The target is the ShKT domain-containing protein from Necator americanus.

Target sequence: MIARFCYILLVLTAFANYGTLASFMPECKDFFPSQACRNFDRSTRLCSEPTRRGEAFEICRKTCGLCW

Starting nanobody, numbered sequentially along the chain: QVQLQESGGGLVQAGGSLRLSCAASGRTSSIYSVGWFRQAPGKEREFVATIFLDDDFTYYTDSVKGRFTISRDNAKNTVYLQMNSLKPDDTAVYYCAADVGGSLRAYRPSAYDYWGQGTQVTVSS

Computed backbone of the complex, before any changes:
């Protein structure tokens, strides 16, 4: 009985903390216009190239599906 | 090597116009993008505009959109910054920079491998 209450409280506090942590996450939008991001991906494989993952998240995170 | 030389800076009254030039020499065929930055006294170097030379895609910081235009002349290996409707807040040393590494983070100074020495733009009220 006590363990079930602790589990419920941990889940509730996790949701509360997740909501707080989410307020520090960057917005899910591209830095460049979405068409430019598609062109960059076409010409450089921006969204799938492992060495460009940091760039993809920074400049085209929404277009590359790196956030929602 | 790539060497960059800015020109066209000067003193102008608010509302006036200037055209900056960035002449490139050396291994200019390796240049992927050219950017313009500016630095006012006591401030960090600020991104202004960039042009990607493969498709002529241009990007501007919000404070200059509609007033500044970046362009290039392939035959002269020169990139221009046409600055219209100048404001006192546009006063700065303007630098051009060239990226040969293929970075897409064109608004970051760290994306650029070669830099010019800068040209002063002063806008009086």
């Amino acid at each position: 009985m006590i363990a079930r209450f602790c589990y419920i409280l941990l889940v509730l506090t996790a949701f509360a903390n997740y909501g707080t942590l989410a307020s520090f996450m960057p917005e899910c939008k591209d830095f460049f216009p979405s068409q430019a991001c598609r062109n960059f991906d076409r010409s450089t494989r921006l969204c799938s190239e492992p060495t460009r993952r940091g760039e993809a998240f920074e400049i085209c995170r929404k277009t590359c599906g790196l956030c929602w | 090597q790539v060497q960059l030389q800015e020109s066209g800076g000067g003193l102008v009254q608010a509302g006036g116009s200037l055209r900056l030039s960035c002449a490139a020499s050396g291994r200019t065929s390796s240049i992927y993008s050219v950017g313009w930055f500016r630095q006012a006294p006591g401030k960090e170097r600020e991104f202004v505009a960039t042009i990607f030379l493969d498709d002529d895609f241009t990007y501007y910081t919000d404070s200059v959109k509609g007033r500044f235009t970046i362009s290039r002349d392939n035959a002269k290996n020169t990139v221009y910054l046409q600055m219209n409707s100048l404001k006192p807040d546009d006063t700065a040393v303007y630098y051009c920079a060239a990226d040969v590494g293929g970075s897409l983070r064109a608004y970051r100074p760290s994306a650029y491998d070669y830099w010019g020495q800068g040209t002063q733009v002063t806008v009086s009220s």

All structures and binding effects here are computed predictions, not laboratory measurements.

Q: The binder's F52, in CDR2, rests against the target's F40. In short, what is the expected effect of F52Y on binding?

A: Essentially none is expected. Y52 still meets the target's F40, though the binder's Y107 no longer packs against the target's E58. Tyrosine keeps the aromatic ring, and its added hydroxyl seems to bring no benefit. The starting design remains the baseline.

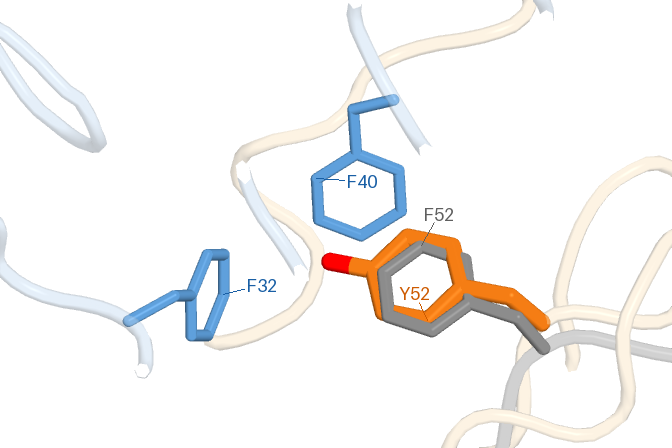
F52Y beside the target's F32 and F40, with the old side chain in gray, the new one in orange and target residues in blue. Only one of the repeated predictions is pictured each time, with dashes for its possible hydrogen bonds; the discussion ignores those that don't recur across predictions.

Q: In CDR3, the binder's Y107 lies against the target's F31, E58 and I59 and hydrogen-bonds to E58, while the binder's R108 forms a salt bridge with that same glutamate. With Y107M and R108K, is the design predicted to hold on as well as before?

A: No, it is predicted to hold on less well, and it cannot be placed on the target with confidence. Methionine lacks tyrosine's ring and hydroxyl, and lysine keeps the charge but offers fewer hydrogen bonds than arginine. Either could be responsible, and neither is kept.

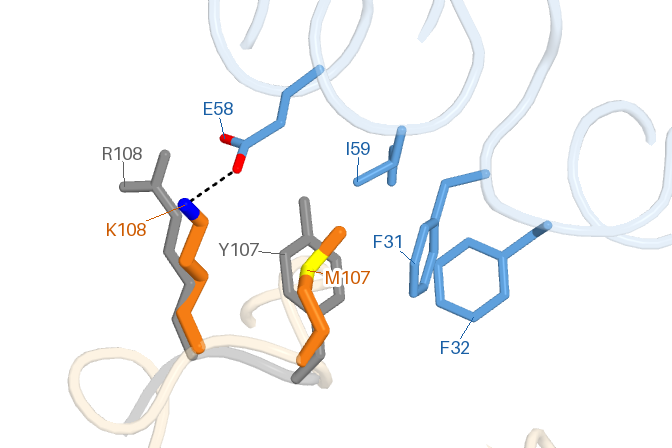
Y107M and R108K with the target's F31, F32, E58 and I59.

Q: The binder's R105 lies along the target's E55 and E58, forms a salt bridge with E58 and hydrogen-bonds to the backbone of G54. How does R105G stack up against the baseline on predicted binding?

A: Far behind it, with no reliable binding position. Glycine gives up both the packing and the charge, and may also loosen CDR3, so this design cannot tell us which loss matters. R105 stays.

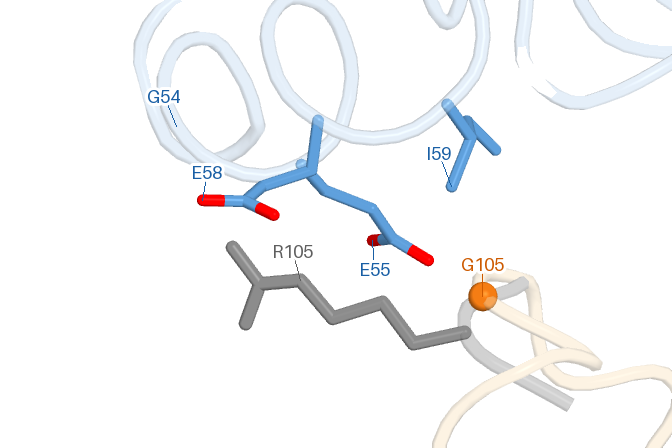
R105G with the target's G54, E55, E58 and I59.

Q: The binder's L104 nestles among the target's F40, L46 and I59, and its backbone hydrogen-bonds to E55. What should we expect from L104Y together with R108S, which replaces a salt-bridging partner of the target's E58?

A: Binding is expected to drop sharply, and the modelled complex becomes uncertain. Tyrosine may be too large for the hydrophobic hollow that leucine occupies, and serine cannot form a salt bridge. Their effects cannot be separated, and both changes are discarded.

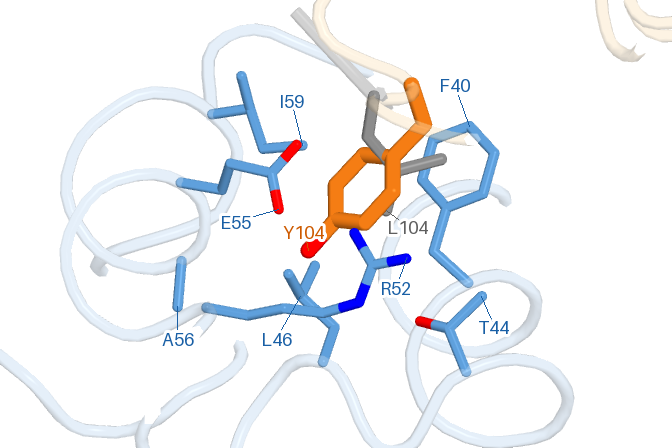
L104Y, laid onto the earlier design's pose, among the target's F40, T44, L46, R52, E55, A56 and I59.

Q: The binder's D55, in CDR2, has no consistent contact with the target, while its R105 touches the target's G54, E55 and E58. Does a design with D55N and R105L keep its predicted grip?

A: Yes, and it is predicted to hold on better. L105 lies against the target's E55 and E58 without the old salt bridge or hydrogen bond. N55 just grazes the target's F40, and the binder's F57 gains a contact with the target's P33.

The charge at 105 is therefore dispensable here. A glutamate has a short hydrocarbon stretch before its acidic tip, which leucine can plausibly cover. Removing the binder's negative charge at 55 may also help, so the credit belongs to the pair. This design becomes the baseline.

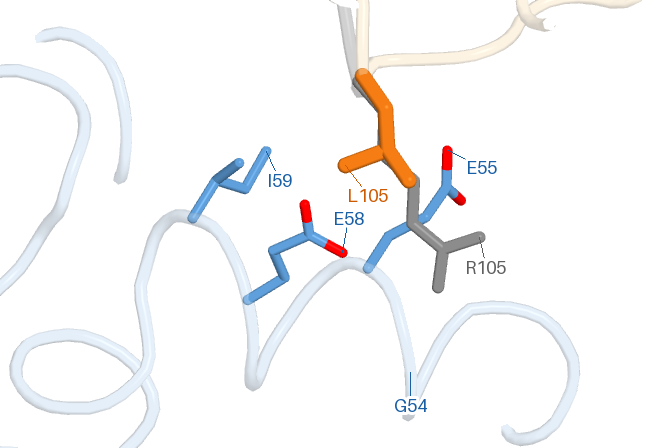
R105L with the target's G54, E55, E58 and I59.

Q: The binder's F57 spans the target's F32, P33, A36 and F40. Its Y107 touches the target's F31, F32 and I59 and hydrogen-bonds to E58. Where do F57Y and Y107H leave predicted binding relative to the baseline?

A: Far behind, without a trustworthy pose. The new hydroxyl at 57 may sit badly on a nonpolar surface, and the shorter histidine may not reach all of tyrosine's partners. Either or both could be the cause, and the baseline stands.

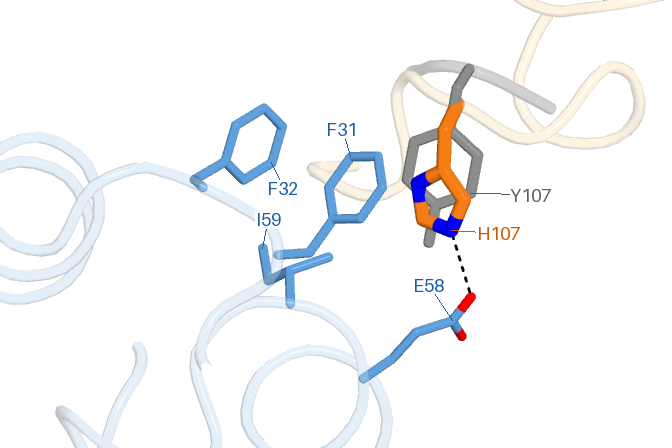
Y107H with the target's F31, F32, E58 and I59.

Q: Return to the binder's L104, surrounded by the target's F40, L46 and I59. What effect is L104T expected to have on its own?

A: It is expected to weaken binding greatly, and no convincing complex emerges. Threonine could in principle keep the backbone hydrogen bond to the target's E55, but it is shorter and more polar. Taken with the tyrosine design, this suggests a hollow that suits leucine's size and oily character. L104 is retained.

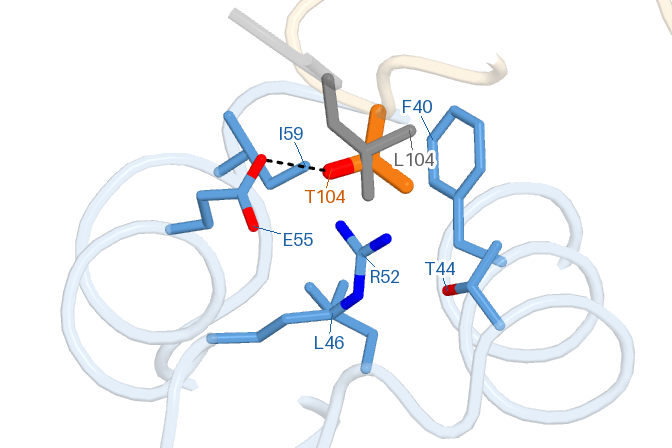
L104T among the target's F40, T44, L46, R52, E55 and I59.

Q: The binder's L105 rests on the target's E55 and E58. With L105S, does the modelled nanobody hold on as well as before?

A: No, its predicted hold is much weaker and its placement uncertain. A hydroxyl might look like a good partner for glutamates, but serine, like glycine, probably offers too little side chain to cover them. Leucine stays.

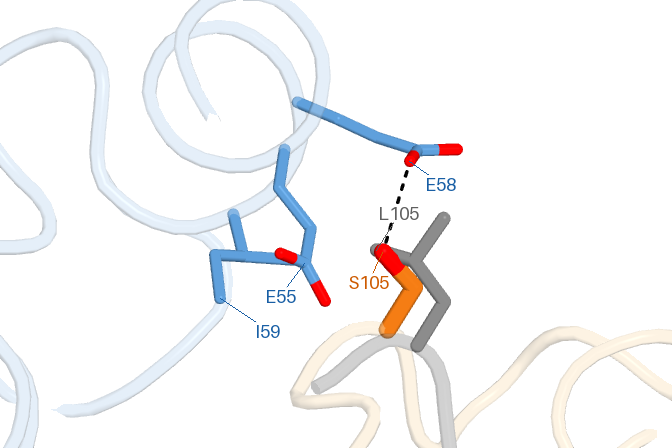
L105S with the target's E55, E58 and I59.

Q: The ring of the binder's F57 contacts the target's F32, P33, A36 and F40. How does F57A compare with the baseline in predicted binding?

A: It falls far behind and has no dependable pose. A methyl group cannot span that hydrophobic patch, so the ring is likely one of the interface's main supports. The change is dropped.

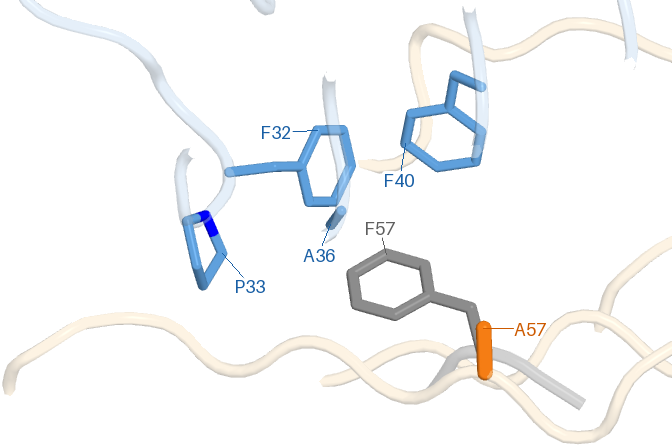
F57A with the target's F32, P33, A36 and F40.

Q: The binder's N55 only brushes the target's F40, and its L105 lies on the target's E55 and E58. What is the expected effect of N55D with L105F?

A: Much weaker binding is expected, with the nanobody's position left unclear. Phenylalanine is hydrophobic like leucine, but its broad, rigid ring may fit poorly. The restored negative charge at 55 could also contribute, although the starting design docked with it. Neither change is carried forward.

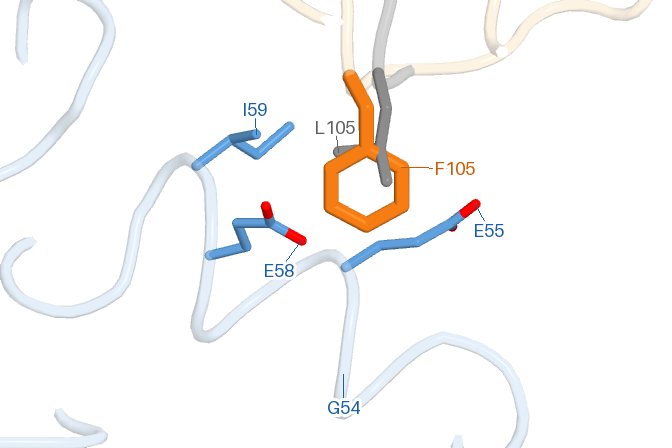
L105F with the target's G54, E55, E58 and I59.

Q: The binder's Y107 reaches the target's F31, F32 and I59 with its ring and E58 with its hydroxyl. Is the predicted hold preserved with Y107S?

A: No, it is far weaker in the prediction, which settles on no clear pose. Serine has a hydroxyl too, but lacks the ring that supplies packing and reach. Tyrosine probably suits this spot by doing both jobs, which also fits the methionine and histidine designs. Y107 remains.

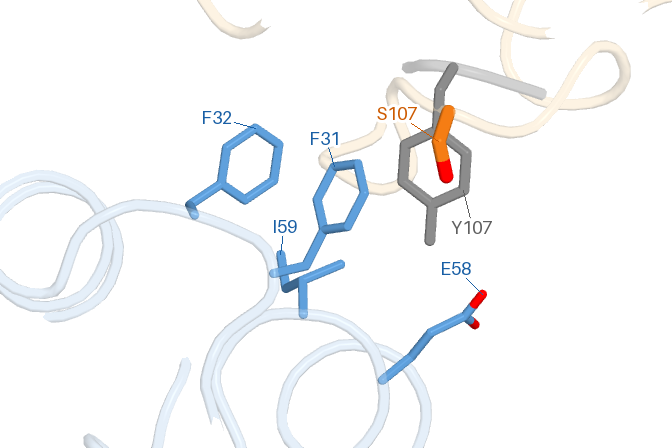
Y107S with the target's F31, F32, E58 and I59.

Q: Consider again the binder's L105, against the target's E55 and E58. How does L105D stack up on computed binding?

A: Far behind the baseline, and the docking is unreliable. Aspartate removes hydrophobic surface and would put a negative charge beside two others, so poor packing and repulsion are both likely. It is not kept.

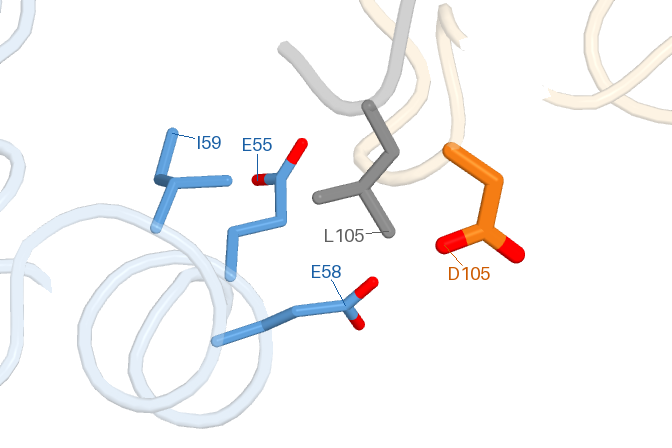
L105D, laid onto the earlier design's pose, with the target's E55, E58 and I59.

Q: The binder's P109, in CDR3, makes no lasting contact with the target. What is P109R expected to do to binding?

A: It is expected to enhance binding. R109 makes no lasting contact either, so the contacts do not explain the gain. Replacing proline might let the loop settle differently, or the positive charge might act at a distance, but both ideas are speculative. P109R joins the baseline.

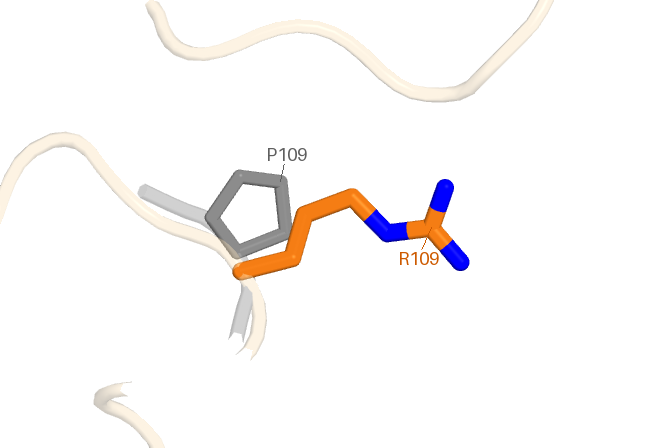
P109R, with no target residue close enough to be drawn.

Q: The binder's L105 covers the target's E55 and E58, and its Y107 packs with the target's F31, F32, E58 and I59 while hydrogen-bonding to E58. Is a design with L105K and Y107H predicted to hold on as well?

A: No, it is predicted to hold on far less well, and its pose is in doubt. Lysine seems a natural match for glutamates, and arginine was workable here. However, Y107H also appeared in an earlier design that fared very poorly, so lysine cannot be judged separately. Both changes are set aside.

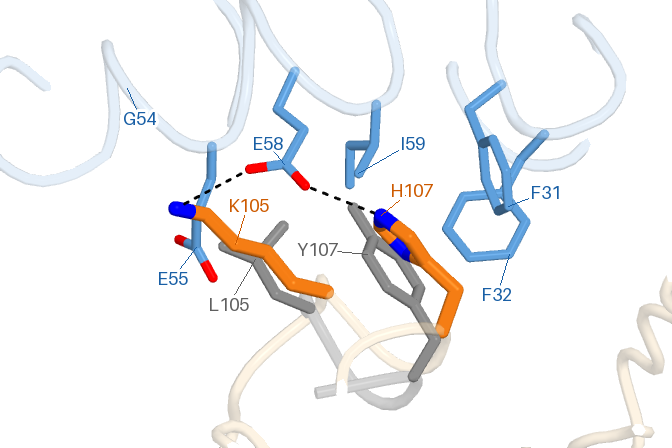
Y107H and L105K with the target's F31, F32, G54, E55, E58 and I59.

Q: The binder's Y59, in CDR2, leans on the target's F31 and F32. Where does Y59W stand against the baseline on predicted binding?

A: Ahead of it. W59 keeps both contacts and also reaches the target's P33. The larger ring system probably covers more of this nonpolar loop, and proline packs well against aromatic faces. Y59W enters the baseline.

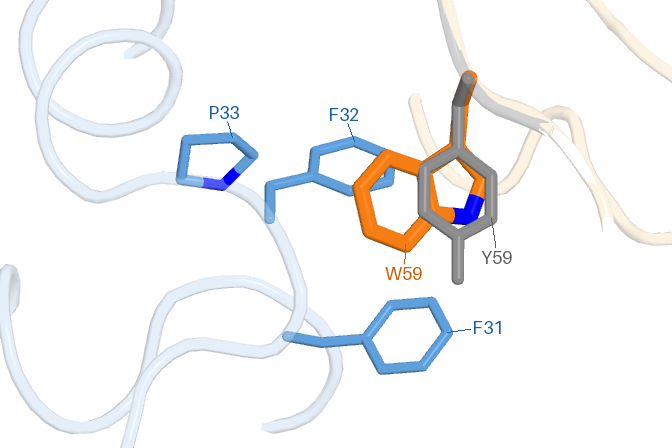
Y59W with the target's F31, F32 and P33.

Q: The backbone of the binder's G102 hydrogen-bonds to the target's R52, and the binder's R108 pairs with the target's E58. What effect is expected from G102D with R108V?

A: They are expected to diminish binding. D102 keeps the backbone bond and adds a salt bridge to the target's R52, which the binder's L104 now touches as well. But V108 has no stable contact, and the binder's Y107 loses its hydrogen bond to the target's E58. The losses at E58 plausibly outweigh the new bridge, though neither change is tested alone. The baseline is unchanged.

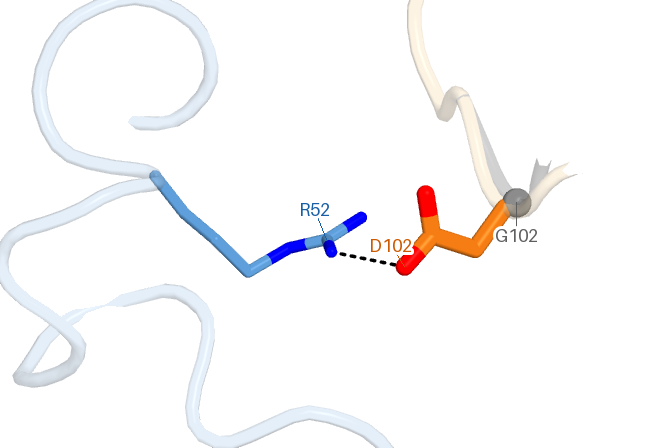
G102D with the target's R52.

Q: The binder's Y32, in CDR1, lightly touches the target's F40 and T44, while its W59 covers the target's F31, F32 and P33. With Y32F and W59Y, does the predicted grip stay as strong?

A: No, it is predicted to weaken. The binder's new F32 has no regular target contact, and Y59 no longer reaches the target's P33. Undoing the helpful tryptophan change probably explains at least part of the decline, while the share of Y32F is unknown. Neither is adopted.

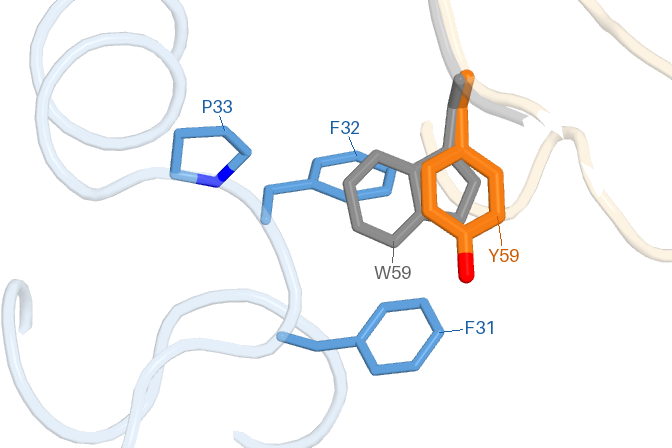
W59Y with the target's F31, F32 and P33.

The best design overall carries D55N, Y59W, R105L and P109R. It is predicted to bind far better than the starting nanobody, and its interface is modelled with confidence.

Final sequence: QVQLQESGGGLVQAGGSLRLSCAASGRTSSIYSVGWFRQAPGKEREFVATIFLDNDFTWYTDSVKGRFTISRDNAKNTVYLQMNSLKPDDTAVYYCAADVGGSLLAYRRSAYDYWGQGTQVTVSS

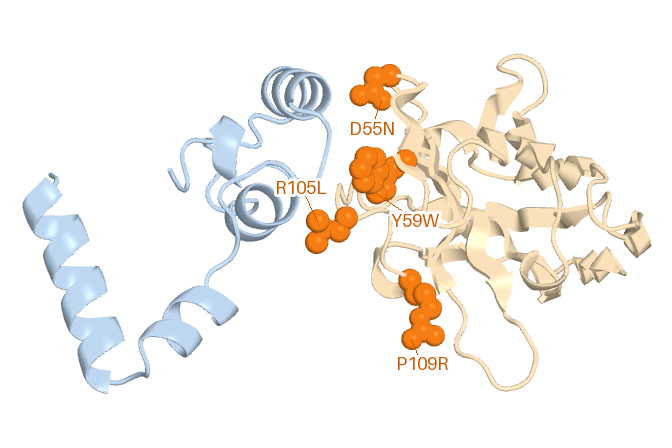
The whole final complex, with the target in pale blue, the binder in pale orange and the side chains that differ from the start as orange spheres.

For this target, the predictions favor broad hydrophobic cover with a few well-placed polar bonds. In CDR2, that means phenylalanine or tyrosine at 52 against the target's F40, phenylalanine at 57 across its F32, P33, A36 and F40, and tryptophan at 59 over its F31, F32 and P33.

In CDR3, they favor leucine at 104 among the target's F40, L46 and I59, and leucine at 105 along its E55 and E58, a choice supported together with asparagine at the binder's 55. Tyrosine at 107 joins aromatic packing to a hydrogen bond with the target's E58. Arginine at 108 adds a salt bridge to the same residue, though it was never replaced alone. The backbones of the binder's 102 and 104 bond to the target's R52 and E55 respectively, and arginine at 109 is favored for reasons that remain unclear.

The predictions argue against shrinking the side chains at 57, 104, 105 or 107, and against an acidic residue at 105. With less certainty, they also discourage bulky rings at 104 or 105 and trading away the bonds that 107 and 108 make to the target's E58.